The binder covers a patch on bacterial serine acetyltransferase, an enzyme of cysteine biosynthesis, where short strands lie side by side, bordered by loops. The surface mixes aliphatic and aromatic side chains with polar groups and exposed backbone. All structures and binding outcomes here come from computational prediction, and none has been measured experimentally.

Target sequence: MSTNLGFTIPRHVFGPGLSIAHWGSIVVHPDVRVGKNCRIHSAVNIGVFNEKCPIIGDNVYIAPGAKLFGGIIIGNNVTIGANAVVNKDVPSNVTVGGIPAKIISENNSSGLIVKGYERACRK

Starting binder, a helical minibinder of 87 residues: MSVKERFYNLLKSLYDRYKHNISDEIKAFILDQMEFTQIYIEYGASEKDGRLMIKNVIKVAVMNILRYGIDPEVDRIMIEKLESFLN

Co-folded model of the target and the binder:
Amino acid sequence: MSTNLGFTIPRHVFGPGLSIAHWGSIVVHPDVRVGKNCRIHSAVNIGVFNEKCPIIGDNVYIAPGAKLFGGIIIGNNVTIGANAVVNKDVPSNVTVGGIPAKIISENNSSGLIVKGYERACRK
Amino acid sequence: MSVKERFYNLLKSLYDRYKHNISDEIKAFILDQMEFTQIYIEYGASEKDGRLMIKNVIKVAVMNILRYGIDPEVDRIMIEKLESFLN
Repeated sequence: MSTNLGFTIPRHVFGPGLSIAHWGSIVVHPDVRVGKNCRIHSAVNIGVFNEKCPIIGDNVYIAPGAKLFGGIIIGNNVTIGANAVVNKDVPSNVTVGGIPAKIISENNSSGLIVKGYERACRK
Repeated sequence: MSVKERFYNLLKSLYDRYKHNISDEIKAFILDQMEFTQIYIEYGASEKDGRLMIKNVIKVAVMNILRYGIDPEVDRIMIEKLESFLN
């Protein structure tokens, strides 16, 4: 399963340290850009809207079922809650949730992400 | 009828007709993409945005069917309908 998932996710979208927490269909438009250490769950869509795609920073946690779209900028260390619909910019170091997503806390993603580089170095 | 509504209807028809001939992985994928399509409808995506989203979803759908398919005849029919949708 893992090798086939690698073929369905566009090669240049994600920075190093990507962690896919669960099996699931993840649909990401090839023009999306995501920073380091993203943790992404099943049933996530990251898509084009108004011919623009999201730009997502480092250390972002994307919970199951989240939908991100349009020319939005997601900062660093963000947590995106389950089933959240994110169509507006999100500042760094917050948690957003809901439909449409709103800031629900100033908790960052530090407890939720898997830092792939650090894990690889421990092996 | 918008391209997004037609795509929603295609996904629903594939699910309803073939749910007993497809794996749990393919069922879950179809249901999730129906929800995503509905979100694009609700948020007023243009016809162009709809077509761009659908093109990407179809690529992933075909890969999921090739990976998780359990009934070759149904797999072929579903792939044909999906790949021809935007023609």

The binder meets this surface with its second and third helices and the loop between them. Every edit is to the binder, and each design is built on and compared with the best so far, the working design.

## Design 1: R67I

R67I, in helix 3, is predicted to be damaging. Neither arginine nor isoleucine holds a lasting contact with the target, and the only gain is elsewhere, between binder Tyr40 and target Val48. The contacts do not explain the loss, and Arg67 stays.

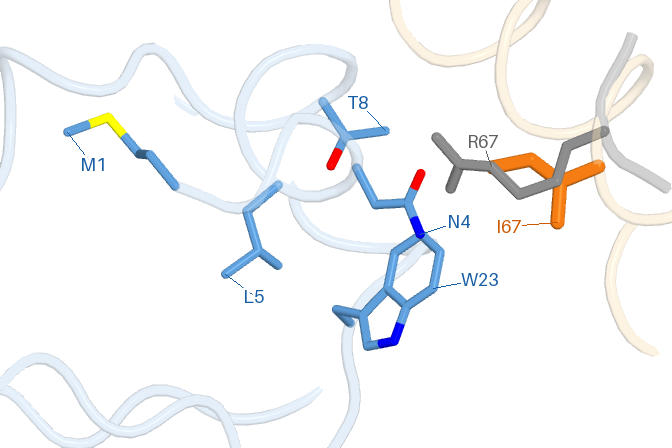
R67I near target Met1, Asn4, Leu5, Thr8 and Trp23, with the old side chain gray, the new one orange and target residues blue. The close-ups each come from a single predicted structure, whose polar contacts are dashed; a bond that most other predictions lack is treated as absent in the text.

## Design 2: E25G

E25G, in helix 2, is predicted to be tolerated, with no real change. Glu25 has no persistent partner on the target, so removing its side chain takes nothing from the interface. The starting sequence remains the working design.

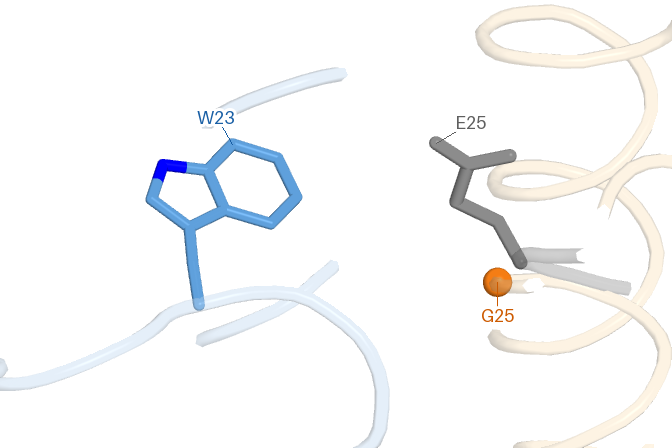
E25G beside target Trp23.

## Design 3: D32N and R67E

Together, D32N in helix 2 and R67E in helix 3 are predicted to be advantageous. Asp32 rests against target Ala43; Asn32 keeps that contact and adds hydrogen bonds to target Asn45 and Lys67, as suits an amide that can both donate and accept. Binder Glu67 only grazes target Met1 and Thr3, while binder Tyr40 gains contact with target Val48. The hydrogen bonds are a tempting explanation, but neither edit is tested alone. Both enter the working design.

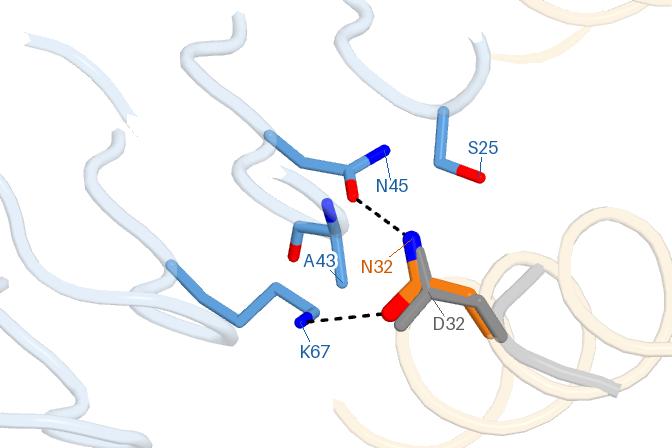
D32N with target Ser25, Ala43, Asn45 and Lys67.

## Design 4: F36W

Enlarging an aromatic residue of helix 2 with F36W is predicted to be advantageous. Phe36 lies against target Asn45 and Lys67, and tryptophan extends that footprint to Ile46, Gly47 and Phe69. The broad indole probably covers the strands better, particularly where glycine leaves room. That seems to outweigh the packing lost between binder Ile39 and target Val85, and between binder Tyr40 and target Val48 and Phe49. Trp36 is carried forward.

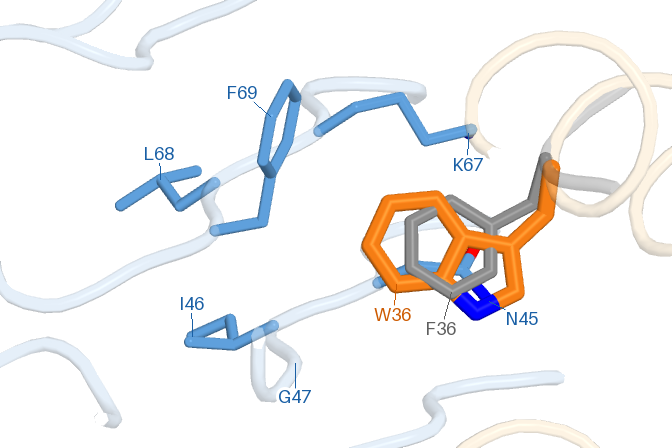
F36W with target Asn45, Ile46, Gly47, Lys67 and Phe69.

## Design 5: A45K

A45K, in the loop between helices 2 and 3, is predicted to be severely damaging. The alanine sits against target Phe49, whereas lysine finds no stable partner. A long, charged side chain is probably ill suited to a spot where a methyl group meets an aromatic ring. Ala45 stays.

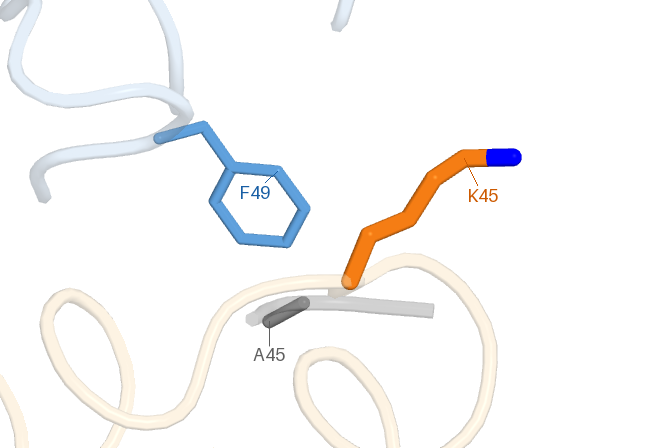
A45K next to target Phe49.

## Design 6: N32E

Severe damage is the prediction for N32E. Glutamate still touches target Ala43 and forms a salt bridge with target Lys67, but the hydrogen bond to target Asn45 disappears. The likely reading is that this site favors a short amide bridging both polar partners, and that a charge pair is a poor substitute. Asn32 is retained.

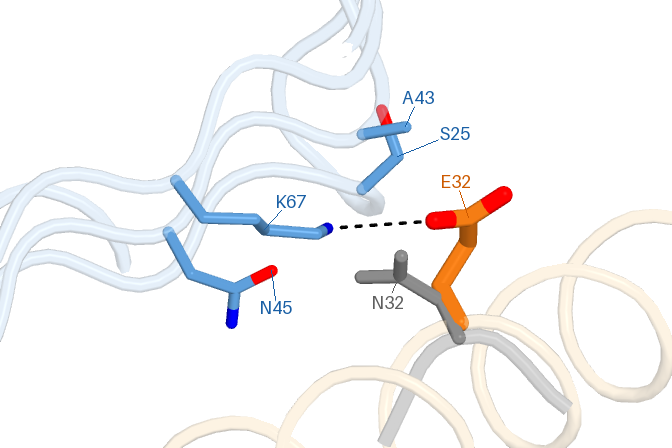
N32E with target Ser25, Ala43, Asn45 and Lys67.

## Design 7: Q33T

In helix 2, Q33T is predicted to be damaging. Gln33 hydrogen-bonds to target Asn45, while threonine makes no sustained contact. Although polar, it is probably too short to span the gap, and its branched side chain is less comfortable in a helix. The working design keeps Gln33.

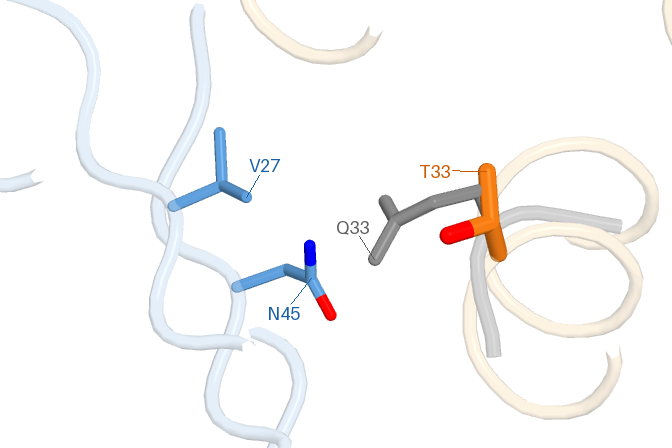
Q33T near target Val27 and Asn45.

## Design 8: W36Q and D49F

Combining W36Q in helix 2 with D49F in helix 3 is predicted to be severely damaging. The variant cannot be placed reliably on the target, so its contacts are unknown. It gives up both the indole covering the target strands and binder Asp49, which touches target Phe49 and hydrogen-bonds to the backbone of target Asn50 and Glu51. This design cannot divide the blame, and neither edit is kept.

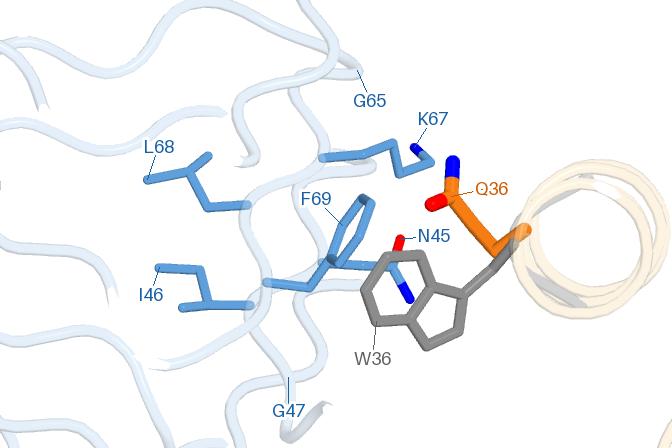
W36Q, with the variant laid onto the earlier design's pose, near target Asn45, Gly47, Lys67 and Phe69.

## Design 9: A45I and D49Q

The loop edit A45I, paired with D49Q, is predicted to be severely damaging. Ile45 still meets target Phe49. Gln49 lies against target Val48 and Glu51 but lacks the aspartate's backbone hydrogen bonds. Binder Lys48 also loses its salt bridge to target Glu51, and binder Leu52 its contact with target Val48. A short carboxylate may anchor this target loop, though the bulkier isoleucine could also be disturbing the fit. Both edits are dropped.

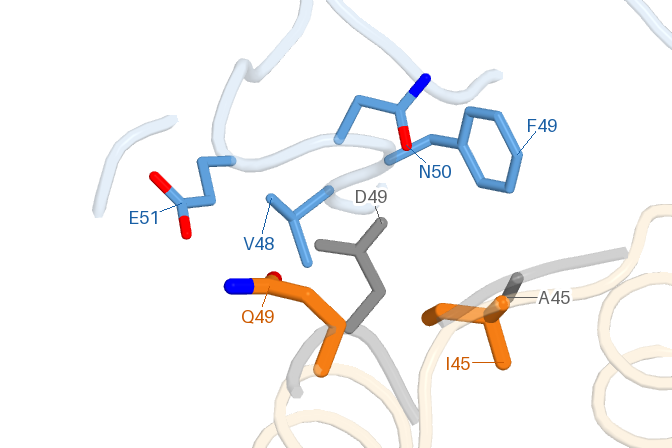
A45I and D49Q with target Val48, Phe49, Asn50 and Glu51.

## Design 10: N56G

N56G, in helix 3, is predicted to be damaging. In the working design, Asn56 hydrogen-bonds to the backbone of target Val28; glycine merely brushes target Val27. The lost bond probably matters, and glycine may also loosen the helix. Asn56 remains.

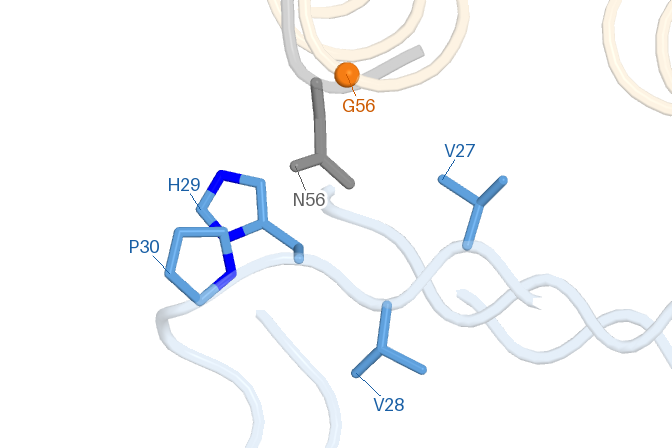
N56G with target Val27, Val28, His29 and Pro30.

## Design 11: E25Q

The prediction for E25Q is neutral. Glutamate makes no regular contact, and glutamine only skims target His22. Along with the glycine result, this suggests that neither charge nor size matters much at binder position 25. The edit is not adopted.

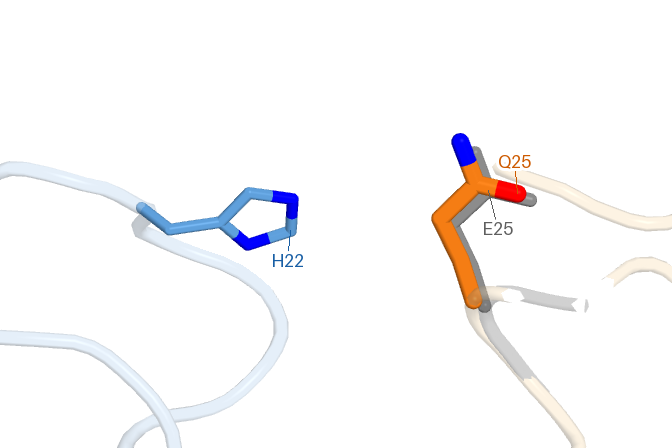
E25Q beside target His22.

## Design 12: Y40F

Removing a hydroxyl from helix 2 with Y40F is predicted to be damaging. Tyr40 hydrogen-bonds to the backbone of target Val48. Phenylalanine settles against target Val48 and Phe49 but cannot make that bond. The added nonpolar contact apparently fails to compensate, perhaps because a backbone group is left without a partner. Tyr40 is kept.

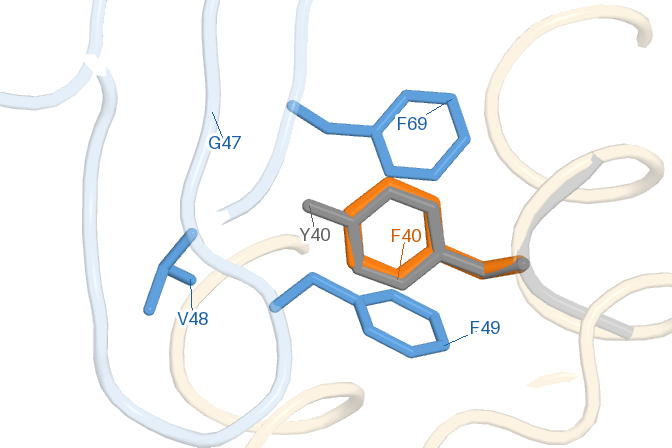
Y40F with target Gly47, Val48, Phe49 and Phe69.

## Design 13: M63F

M63F, in helix 3, is predicted to be tolerated, without benefit. Methionine contacts target Phe7 and Thr8, while phenylalanine keeps Thr8 and trades Phe7 for Asn4. This looks like an even exchange along the target's N-terminal stretch, and Met63 stays.

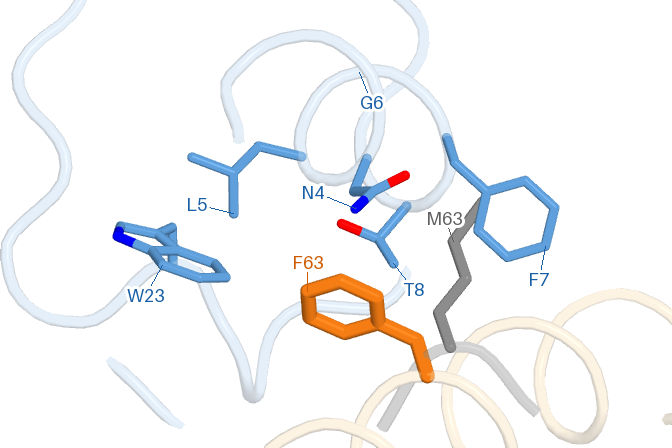
M63F with target Asn4, Phe7 and Thr8.

## Design 14: N64S

Shortening the next residue with N64S is predicted to be neutral. Asn64 has only a glancing contact with target Ser25, and serine has no consistent one, so there seems to be little to lose. The working design is unchanged.

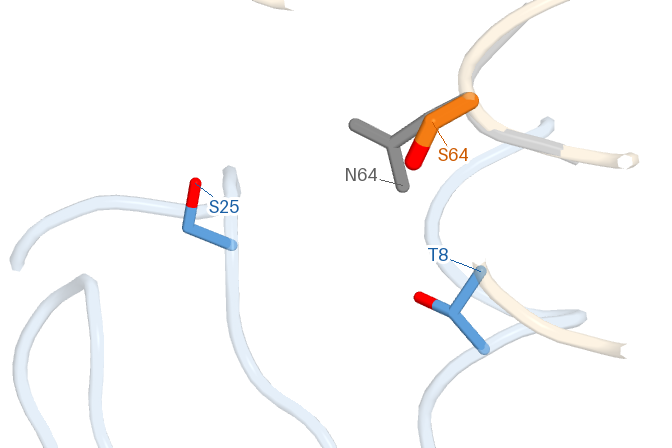
N64S near target Thr8 and Ser25.

## Design 15: N32Y

N32Y is predicted to be damaging. Tyrosine preserves the contact with target Ala43 but forms neither of the hydrogen bonds to target Asn45 and Lys67. As with glutamate, a longer side chain seems unable to put its polar group where the asparagine does. Asn32 stays.

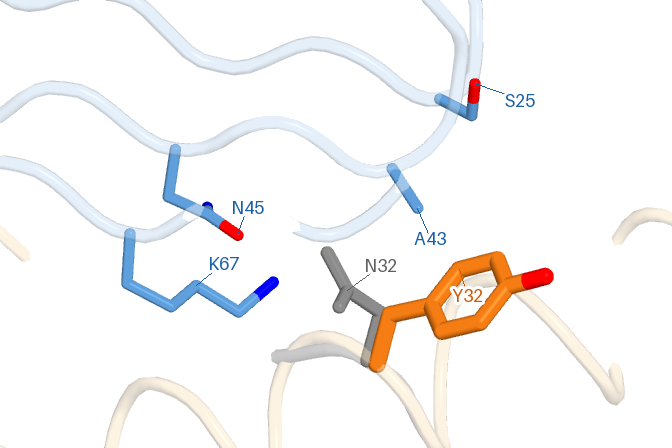
N32Y with target Ser25, Ala43, Asn45 and Lys67.

## Design 16: L52I

The conservative edit L52I, in helix 3, is predicted to be advantageous. Both side chains lie against target Val48, so the contacts do not account for the gain. Branching closer to the backbone may give a snugger fit to the valine, though that is conjecture. Ile52 joins the working design.

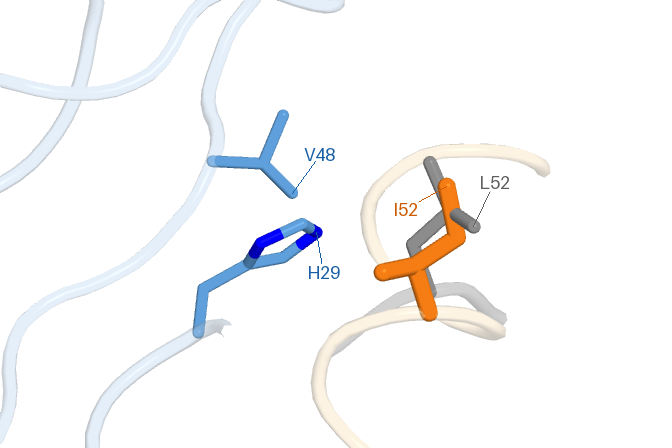
L52I with target His29 and Val48.

## Design 17: W36Q

On its own, W36Q is predicted to be damaging. Glutamine still reaches target Asn45 and Lys67 but leaves Ile46, Gly47 and Phe69. Binder Ile39 gains contact with target Val85, and binder Tyr40 with target Phe49 and Phe69, apparently without making up for the indole. The milder loss than in design 8 suggests that D49F contributed there, although the background now includes Ile52. Trp36 is retained.

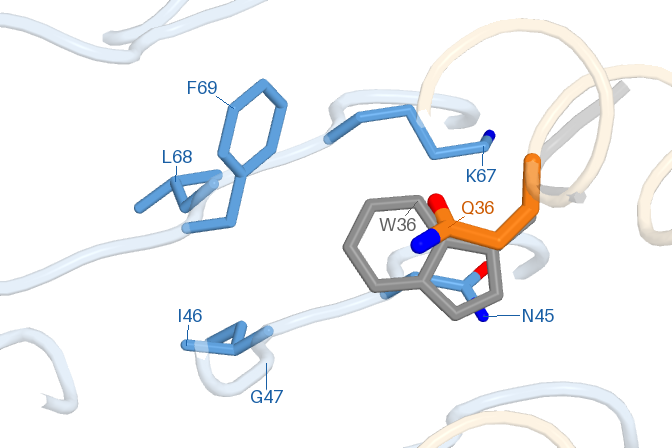
W36Q with target Asn45, Ile46, Gly47, Lys67 and Phe69.

## Design 18: M63L

M63L is predicted to be tolerated, leaving matters much as they were. Leucine keeps target Thr8 and lets go of Phe7. Since phenylalanine also gives up Phe7 without penalty, that contact appears dispensable. Met63 remains in place.

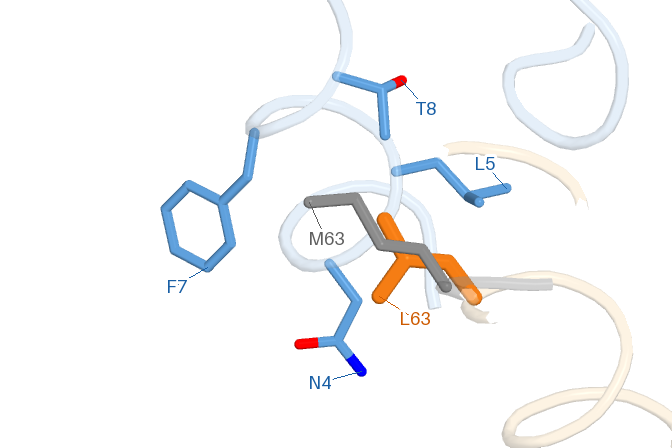
M63L with target Asn4, Leu5, Phe7 and Thr8.

## Design 19: Y68M

For Y68M, in helix 3, the predicted effect is neutral. Neither tyrosine nor methionine engages the target persistently, which suggests that the ring adds little to the interface. The edit is not carried forward.

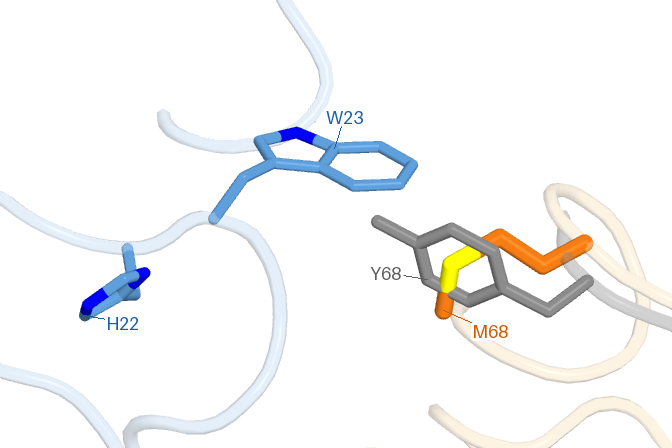
Y68M near target His22 and Trp23.

## The resulting binder

The best overall is design 16, which carries D32N, F36W, L52I and R67E. It is predicted to be far better than the starting binder, and its interface is modelled with confidence.

Final sequence: MSVKERFYNLLKSLYDRYKHNISDEIKAFILNQMEWTQIYIEYGASEKDGRIMIKNVIKVAVMNILEYGIDPEVDRIMIEKLESFLN

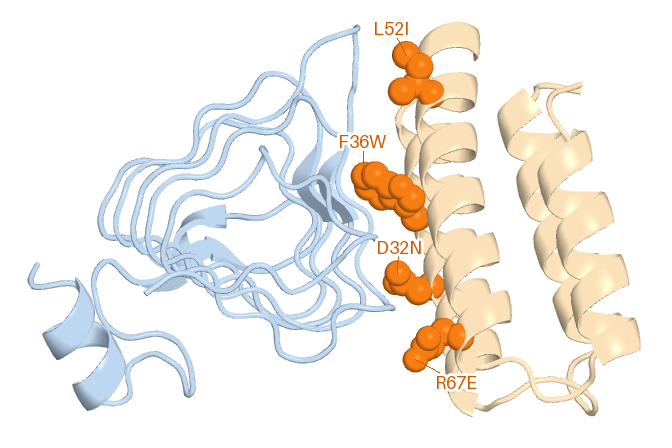
The whole final complex, with the target pale blue, the binder pale orange and side chains that differ from the start as orange spheres.

## What this target wants

On the target's strands, the predictions favor a broad aromatic side chain flanked by precisely placed polar groups. Binder Trp36 covers target Asn45 through Gly47, Lys67 and Phe69, and does better than phenylalanine or glutamine. Beside it, binder Asn32 bonds to target Asn45 and Lys67, and binder Gln33 to Asn45. Glutamate or tyrosine at position 32 and threonine at 33 are disfavored.

At the target loop from Val48 to Glu51, the predictions favor backbone hydrogen bonds and close nonpolar contact. The binder does best with a tyrosine hydroxyl at 40, a small alanine at 45 and isoleucine at 52. Aspartate at 49 also looks important, though it is only ever replaced alongside another edit. Binder Asn56 is preferred to glycine, even though its backbone bond is not evident in the final model. Binder Phe29, Ile39, Tyr43, Lys48 and Val60 also contact the target but are untested.

Binder positions 25, 63, 64 and 68 accept the replacements tried without gain, while isoleucine at 67 is disfavored for unclear reasons. Above all, the predictions argue against lysine at binder position 45, against shrinking Trp36, and against trading well-placed hydrogen bonds for a salt bridge or extra nonpolar contact.